Side-chain swaps in a nanobody against Sphingomonas thioredoxin

The starting design is a nanobody that sits against Sphingomonas thioredoxin mainly through its CDR3 loop, helped by CDR1 and the framework. All structures and binding outcomes here are computed, not measured.

Target: MTDLRDDEDFAALLAAAGDVPVVIDFWAPWCVPCKTMTPLAEALAADFAESTHFVKVDIDAAPELAARFGVRGVPTFLRLENGSETARLTGLTTRTRLAALFEGDAA

Starting design: EVQLLESGGGLVQPGGSLRLSCAASGRTSGIYRMAWFRQAPGKERELVSEIYSDGSTNYADSVKGRFTISRDNSKNTLYLQMNSLKPEDTAVYYCNAAGLLPDIAFAYWGQGTLVTVSS

Co-folded model of the target and the binder:
């Protein structure tokens, strides 16, 4: 699991990912609902590792990156395909909905 | 929505003191954590100190014993008393507030106030 720190890390991630989708977990150390969601997201990331990249952004450490995506509420899970956002989930959610984000079926 | 406005920054000599203030306005009743961060040129933003609604506090090792965080709930104002200032404390200081709901947490940032410690 890698935390992105700034726009340079993000650009490098996109270059390395190519056509592979990326799921970003925006979180904060003080975020109580993030403590519920983090183990679930990490388990799903392992399950979908062959088809999806997973990275994290600590909004305390990378506030400008969070602002780039309009993220102020956490947890937020963002799906990118070829650098474009295709889905997001904000707040505490279910395993089924989060799995759909990793699969590409999130509505 | 919460707005944060910092003040109290300025130029001070090494060994001097400053007191930073952060006035919070808007929907402040949900705030459960406030904090000071700082960012020096070319460096990552770092947590300086934080205070939670239960009164607990934490400090970065580099400022322990020199800086004191406090808040006045009646004025919705966060303070940072900075004593024994050093050139390495030079940075833009940012106020941060966190609101917590059962399913989601929010962060709010001020625009920052510059502190320069220089001979």
């Amino acid at each position: 699991m890698t935390d992105l720190r700034d726009d340079e890390d993000f650009a490098a991630l996109l270059a390395a990912a190519g056509d592979v989708p990326v799921v970003i977990d925006f979180w904060a150390p003080w975020c109580v609902p993030c403590k519920t969601m983090t183990p679930l997201a990490e388990a799903l990331a392992a399950d979908f590792a062959e088809s999806t990249h997973f990275v994290k952004v600590d909004i305390d450490a990378a506030p400008e990156l969070a602002a780039r995506f309009g993220v102020r509420g956490v947890p937020t899970f963002l799906r990118l395909e070829n650098g474009s956002e295709t889905a997001r989930l904000t707040g505490l959610t279910t395993r089924t909905r989060l799995a759909a984000l990793f699969e590409g079926d999130a509505a | 929505e919460v707005q944060l406005l910092e003040s109290g920054g300025g130029l001070v000599q090494p060994g001097g003191s400053l007191r930073l203030s952060c006035a919070a306005s808007g929907r402040t009743s949900g705030i459960y954590r406030m904090a000071w961060f700082r960012q020096a040129p070319g460096k990552e933003r770092e947590l300086v100190s934080e205070i939670y609604s239960d009164g607990s506090t934490n400090y970065a090792d580099s400022v322990k014993g020199r800086f004191t965080i406090s808040r006045d709930n009646s004025k919705n104002t966060l303070y940072l008393q900075m004593n024994s200032l050093k050139p390495e404390d030079t940075a833009v200081y940012y106020c941060n507030a966190a609101g917590l709901l059962p399913d989601i947490a929010f962060a709010y940032w001020g625009q920052g106030t510059l502190v320069t410690v220089s001979s």

Numbering runs sequentially along each chain, without an antibody scheme, and residues are the binder's unless marked as the target's. In CDR3, Asp103, Ala105 and Ala107 form backbone hydrogen bonds with target Leu92, Val74 and Arg72 respectively, while Ile104 lies against target Gly73, Thr90 and Gly91. Arg33, Ala98, Ala105 and Ala107 gather around target Trp30, and Arg33 also forms a salt bridge with target Asp60. Each step makes one swap in the incumbent, the best design so far.

Step 1. Does L100W in CDR3 disrupt association with the target? Prediction: Yes, severely. Leu100 rests against target Val32, whereas tryptophan only grazes it. The rigid indole probably fits this small hydrophobic patch poorly.

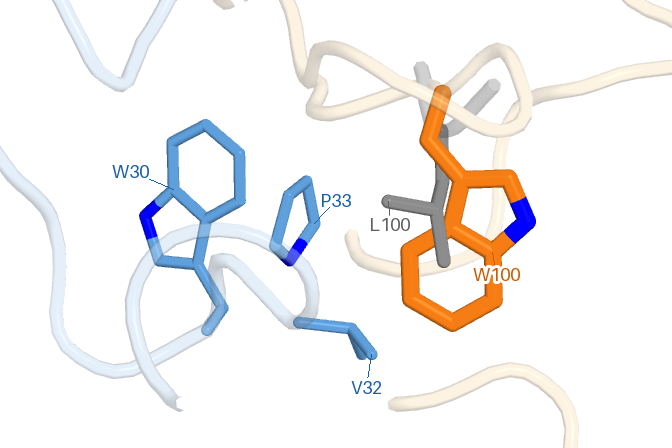
L100W, with the old side chain gray, the new one orange, and target Trp30, Val32 and Pro33 blue. In every panel, a dashed line is a polar contact in that particular model; the text counts only contacts that most of the models share.

Step 2. Does P102W in CDR3 make this a weaker binder? Prediction: Yes, much weaker. Proline brushes target Pro33, but tryptophan finds no lasting partner. Leu100 loses its packing against target Val32, and Asp103 trades its backbone pairing with target Leu92 for a different hydrogen bond. Proline may be holding the loop in shape.

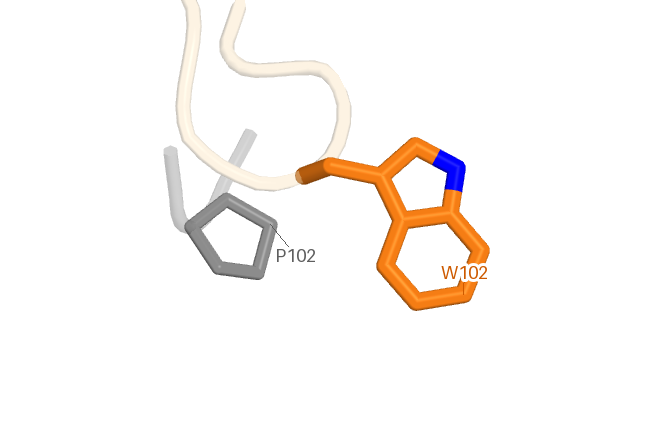
P102W, with no target residue near enough to show.

Step 3. What does D103W in CDR3 do to complex formation? Prediction: Complex formation is favoured, and the swap is kept. The backbone bond to target Leu92 survives, though packing against that residue is lost. The contacts do not explain the gain; shedding a charge beside a hydrophobic residue may help.

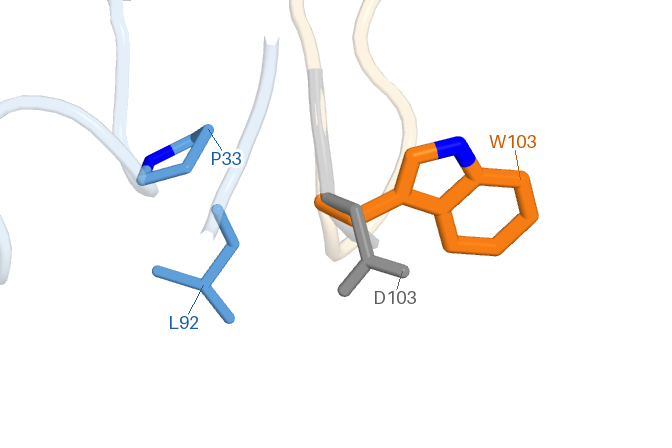
D103W with target Pro33 and Leu92.

Step 4. How does I104Q in CDR3 compare with the incumbent? Prediction: It probably underperforms by a wide margin. Isoleucine covers target Gly73 and Gly91, while glutamine holds only the latter. New contacts from Tyr32 to target Trp30 and Leu100 to target Pro33 do not compensate, suggesting that this site prefers a nonpolar side chain.

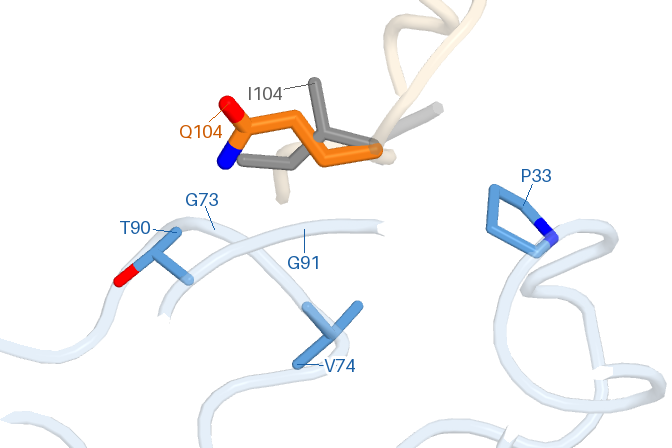
I104Q with target Gly73, Thr90 and Gly91.

Step 5. Does I104N disrupt association? Prediction: Yes, severely. Asparagine only skims the surface that isoleucine covers, although Tyr32 gains contact with target Trp30 and Trp103 with target Leu92. A short polar amide seems a poor substitute for branched hydrocarbon.

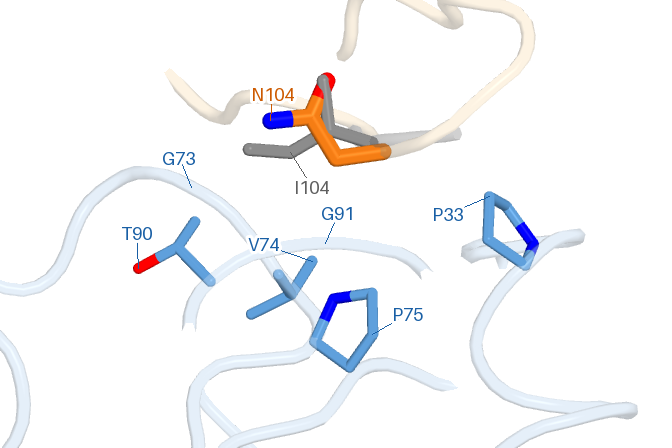
I104N with target Gly73, Val74, Pro75 and Gly91.

Step 6. Does A105G in CDR3 weaken binding? Prediction: No, binding is stronger, and the swap carries forward. Glycine gives up alanine's packing against target Trp30 and Cys31 but keeps the backbone bond to target Val74. Framework Glu44 now meets target Arg5, and Trp109 meets target Asp60, so removing the methyl may let the nanobody settle differently.

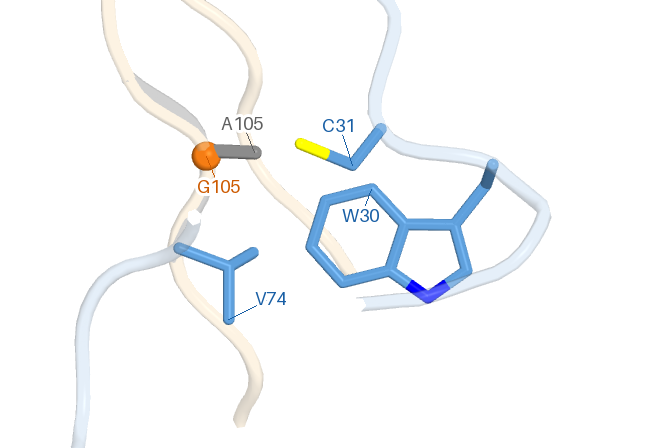
A105G with target Trp30, Cys31 and Val74.

Step 7. What does I104T do to complex formation? Prediction: It is strongly disfavoured. The variant cannot be placed reliably on the target, so its contacts are unknown. Threonine is branched like isoleucine, but may be too small and polar to cover target Gly73 and Gly91.

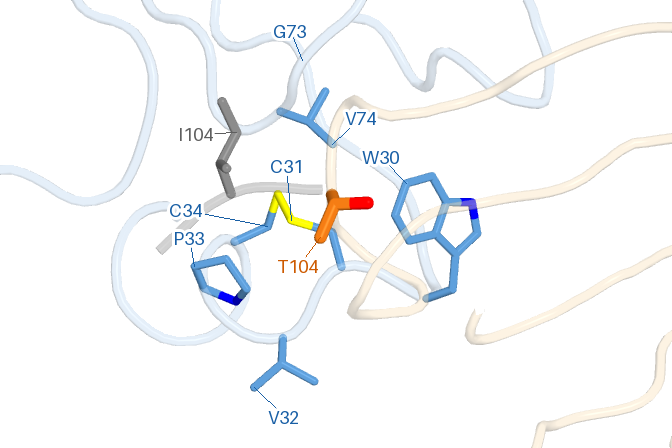
I104T laid onto the earlier design's pose, with target Trp30, Pro33, Gly73 and Val74.

Step 8. How does Y32N in CDR1 fare against the incumbent? Prediction: It probably falls far behind. Tyrosine lightly touches target Trp30 and Val32; asparagine makes no persistent contact, and Tyr52 loses its packing against target Trp30. The ring may support neighbouring binder residues.

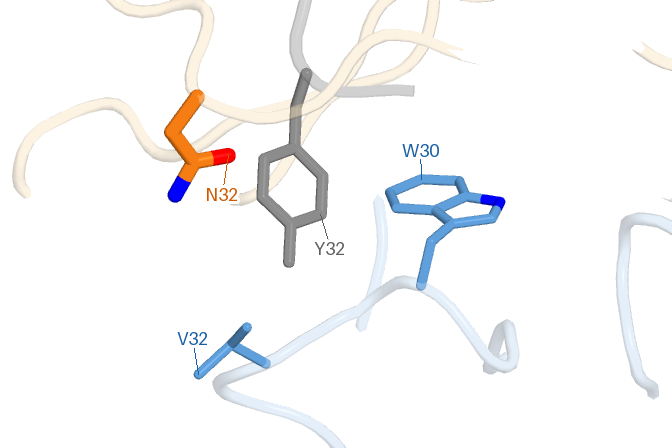
Y32N with target Trp30 and Val32.

Step 9. Does G99V in CDR3 disrupt association? Prediction: No, association is promoted, and this variant becomes the incumbent. Valine, like glycine, only grazes target Trp30, but Leu100 now packs against that ring while Tyr52 and Ala107 cease to. The benefit may be indirect, through a less flexible loop.

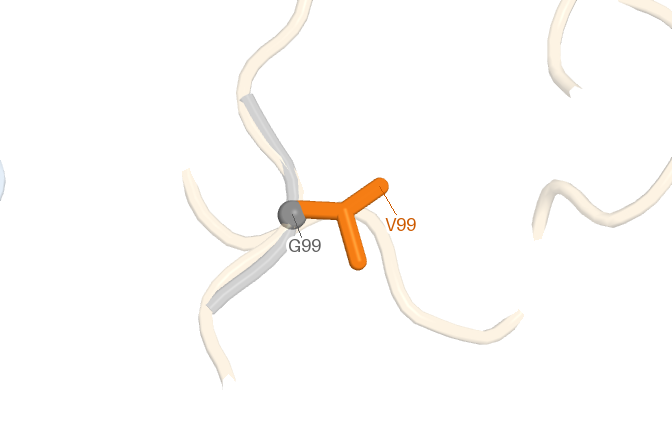
G99V, with no target residue near enough to show.

Step 10. Does L100D make this a weaker binder? Prediction: Yes, weaker. Aspartate keeps contact with target Val32 and adds a hydrogen bond to its backbone, but loses target Trp30, which Ala107 regains. The bond probably cannot repay the cost of placing a charge on a hydrophobic patch.

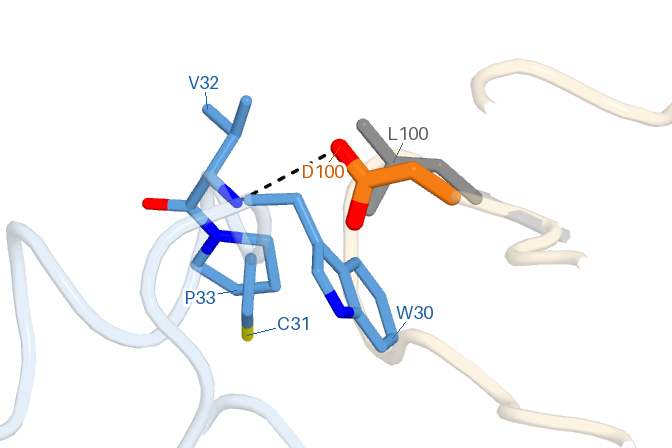
L100D with target Trp30, Cys31, Val32 and Pro33.

Step 11. How does Y52P in CDR2 affect complex formation? Prediction: It is disfavoured. Tyrosine's light touch on target Trp30 disappears. So small a loss explains little, but proline may also distort the local backbone.

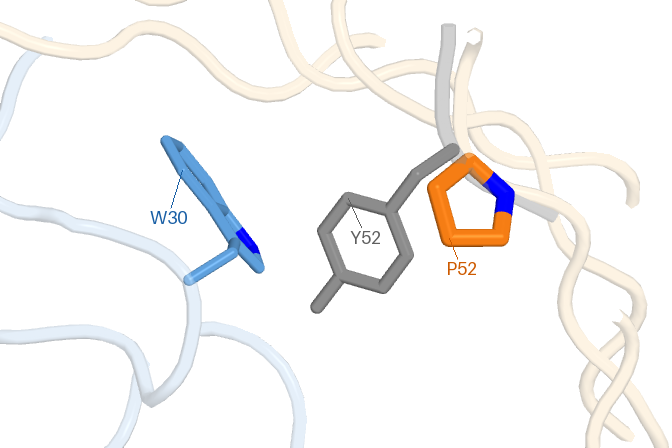
Y52P with target Trp30.

Step 12. How does N96G, at the base of CDR3, compare with the incumbent? Prediction: It probably does far worse. Asparagine makes only marginal contact with target Asp60, yet the glycine variant has no dependable placement. Extra flexibility may unsettle the loop's foundation.

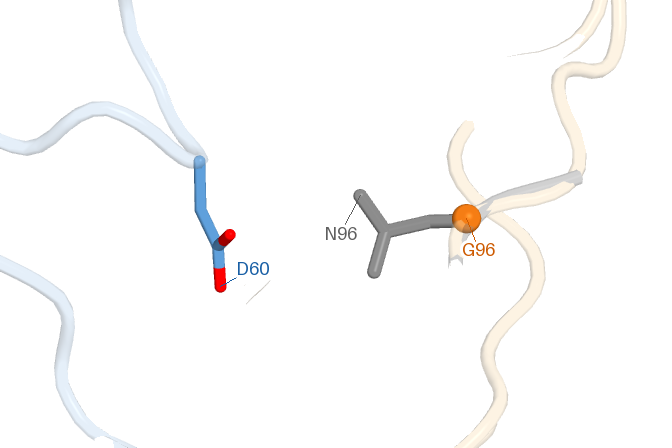
N96G laid onto the earlier design's pose, with target Asp60.

Step 13. Does A98W in CDR3 disrupt association? Prediction: Yes, severely. Tryptophan still meets target Trp30, and Ala107 joins it, but Arg33 loses both its packing there and its salt bridge to target Asp60. The added bulk apparently crowds out the arginine.

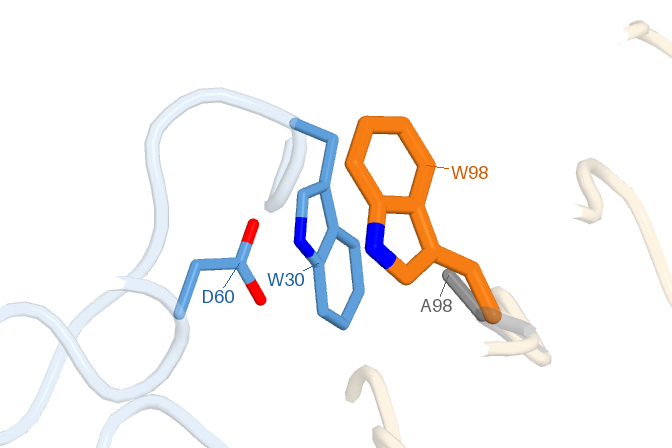
A98W with target Trp30 and Asp60.

Step 14. Does F106Y in CDR3 weaken binding? Prediction: No, binding is about unchanged, and the incumbent stays. Both rings lie against target Arg72 and Gly73, so the hydroxyl seems to add little.

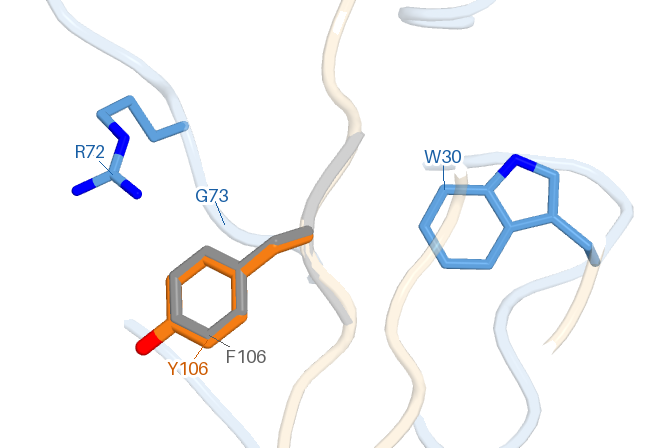
F106Y with target Trp30, Arg72 and Gly73.

Step 15. What does I104F do to complex formation? Prediction: It is disfavoured. Phenylalanine keeps target Gly91 but shifts from target Gly73 to target Val74. Tyr52 gains packing against target Trp30, and Ala107 a backbone bond to target Arg72. The setback is milder than with the polar swaps, suggesting that hydrophobicity helps but shape also matters.

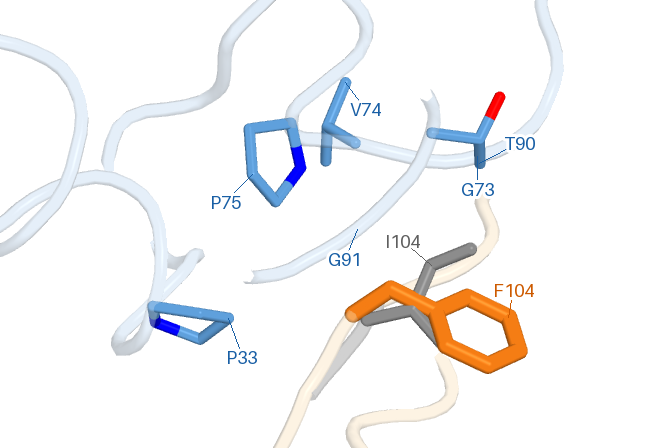
I104F with target Gly73, Val74 and Gly91.

Step 16. How does V99F fare against the incumbent? Prediction: It probably matches the incumbent, so valine stays. Either side chain only brushes target Trp30, and renewed packing there by Tyr52 and Ala107 brings no clear gain. This position appears to have room to spare.

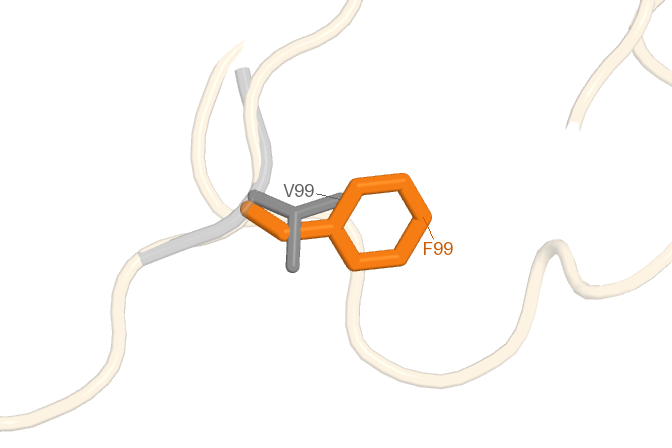
V99F, with no target residue near enough to show.

Step 17. Does L101V in CDR3 disrupt association? Prediction: No, association is essentially unaffected, and leucine stays. Both side chains just reach target Pro33, while Tyr52 replaces Leu100 against target Trp30. Position 101 seems peripheral.

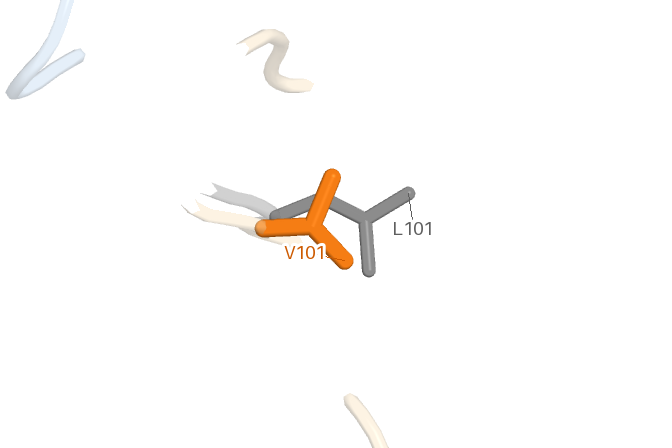
L101V, with no target residue near enough to show.

The best design carries G99V, D103W and A105G, and is predicted to bind far better than the start, with a confidently modelled interface.

Final design: EVQLLESGGGLVQPGGSLRLSCAASGRTSGIYRMAWFRQAPGKERELVSEIYSDGSTNYADSVKGRFTISRDNSKNTLYLQMNSLKPEDTAVYYCNAAVLLPWIGFAYWGQGTLVTVSS

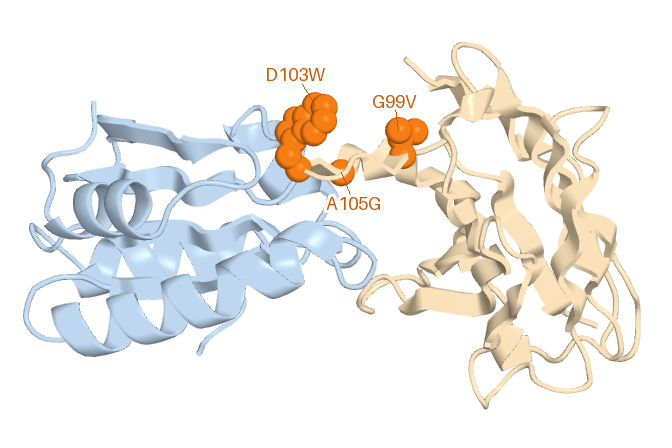
The final complex, with the target pale blue, the binder pale orange, and side chains that differ from the start as orange spheres.

Against this target, the predictions favour a CDR3 whose backbone pairs with target Leu92 and Val74 through positions 103 and 105. Tryptophan is preferred to aspartate at 103, and glycine to alanine at 105. Between them, isoleucine at 104 suits target Gly73 and Gly91 better than any alternative tried, while phenylalanine or tyrosine serves at 106.

Around target Trp30, the predictions favour leucine at 100, valine or phenylalanine over glycine at 99, and a small residue at 98 that leaves Arg33 free to pair with target Asp60. The framework completes the modelled interface, with Phe37 and Trp109 against target Asp60 and a salt bridge from Glu44 to target Arg5.

The predictions argue against polar residues or phenylalanine at 104, aspartate at 100, and tryptophan at 98 or 100. They also favour keeping Tyr32, Tyr52, Asn96 and Pro102, since light contact with the target does not make a residue safe to replace.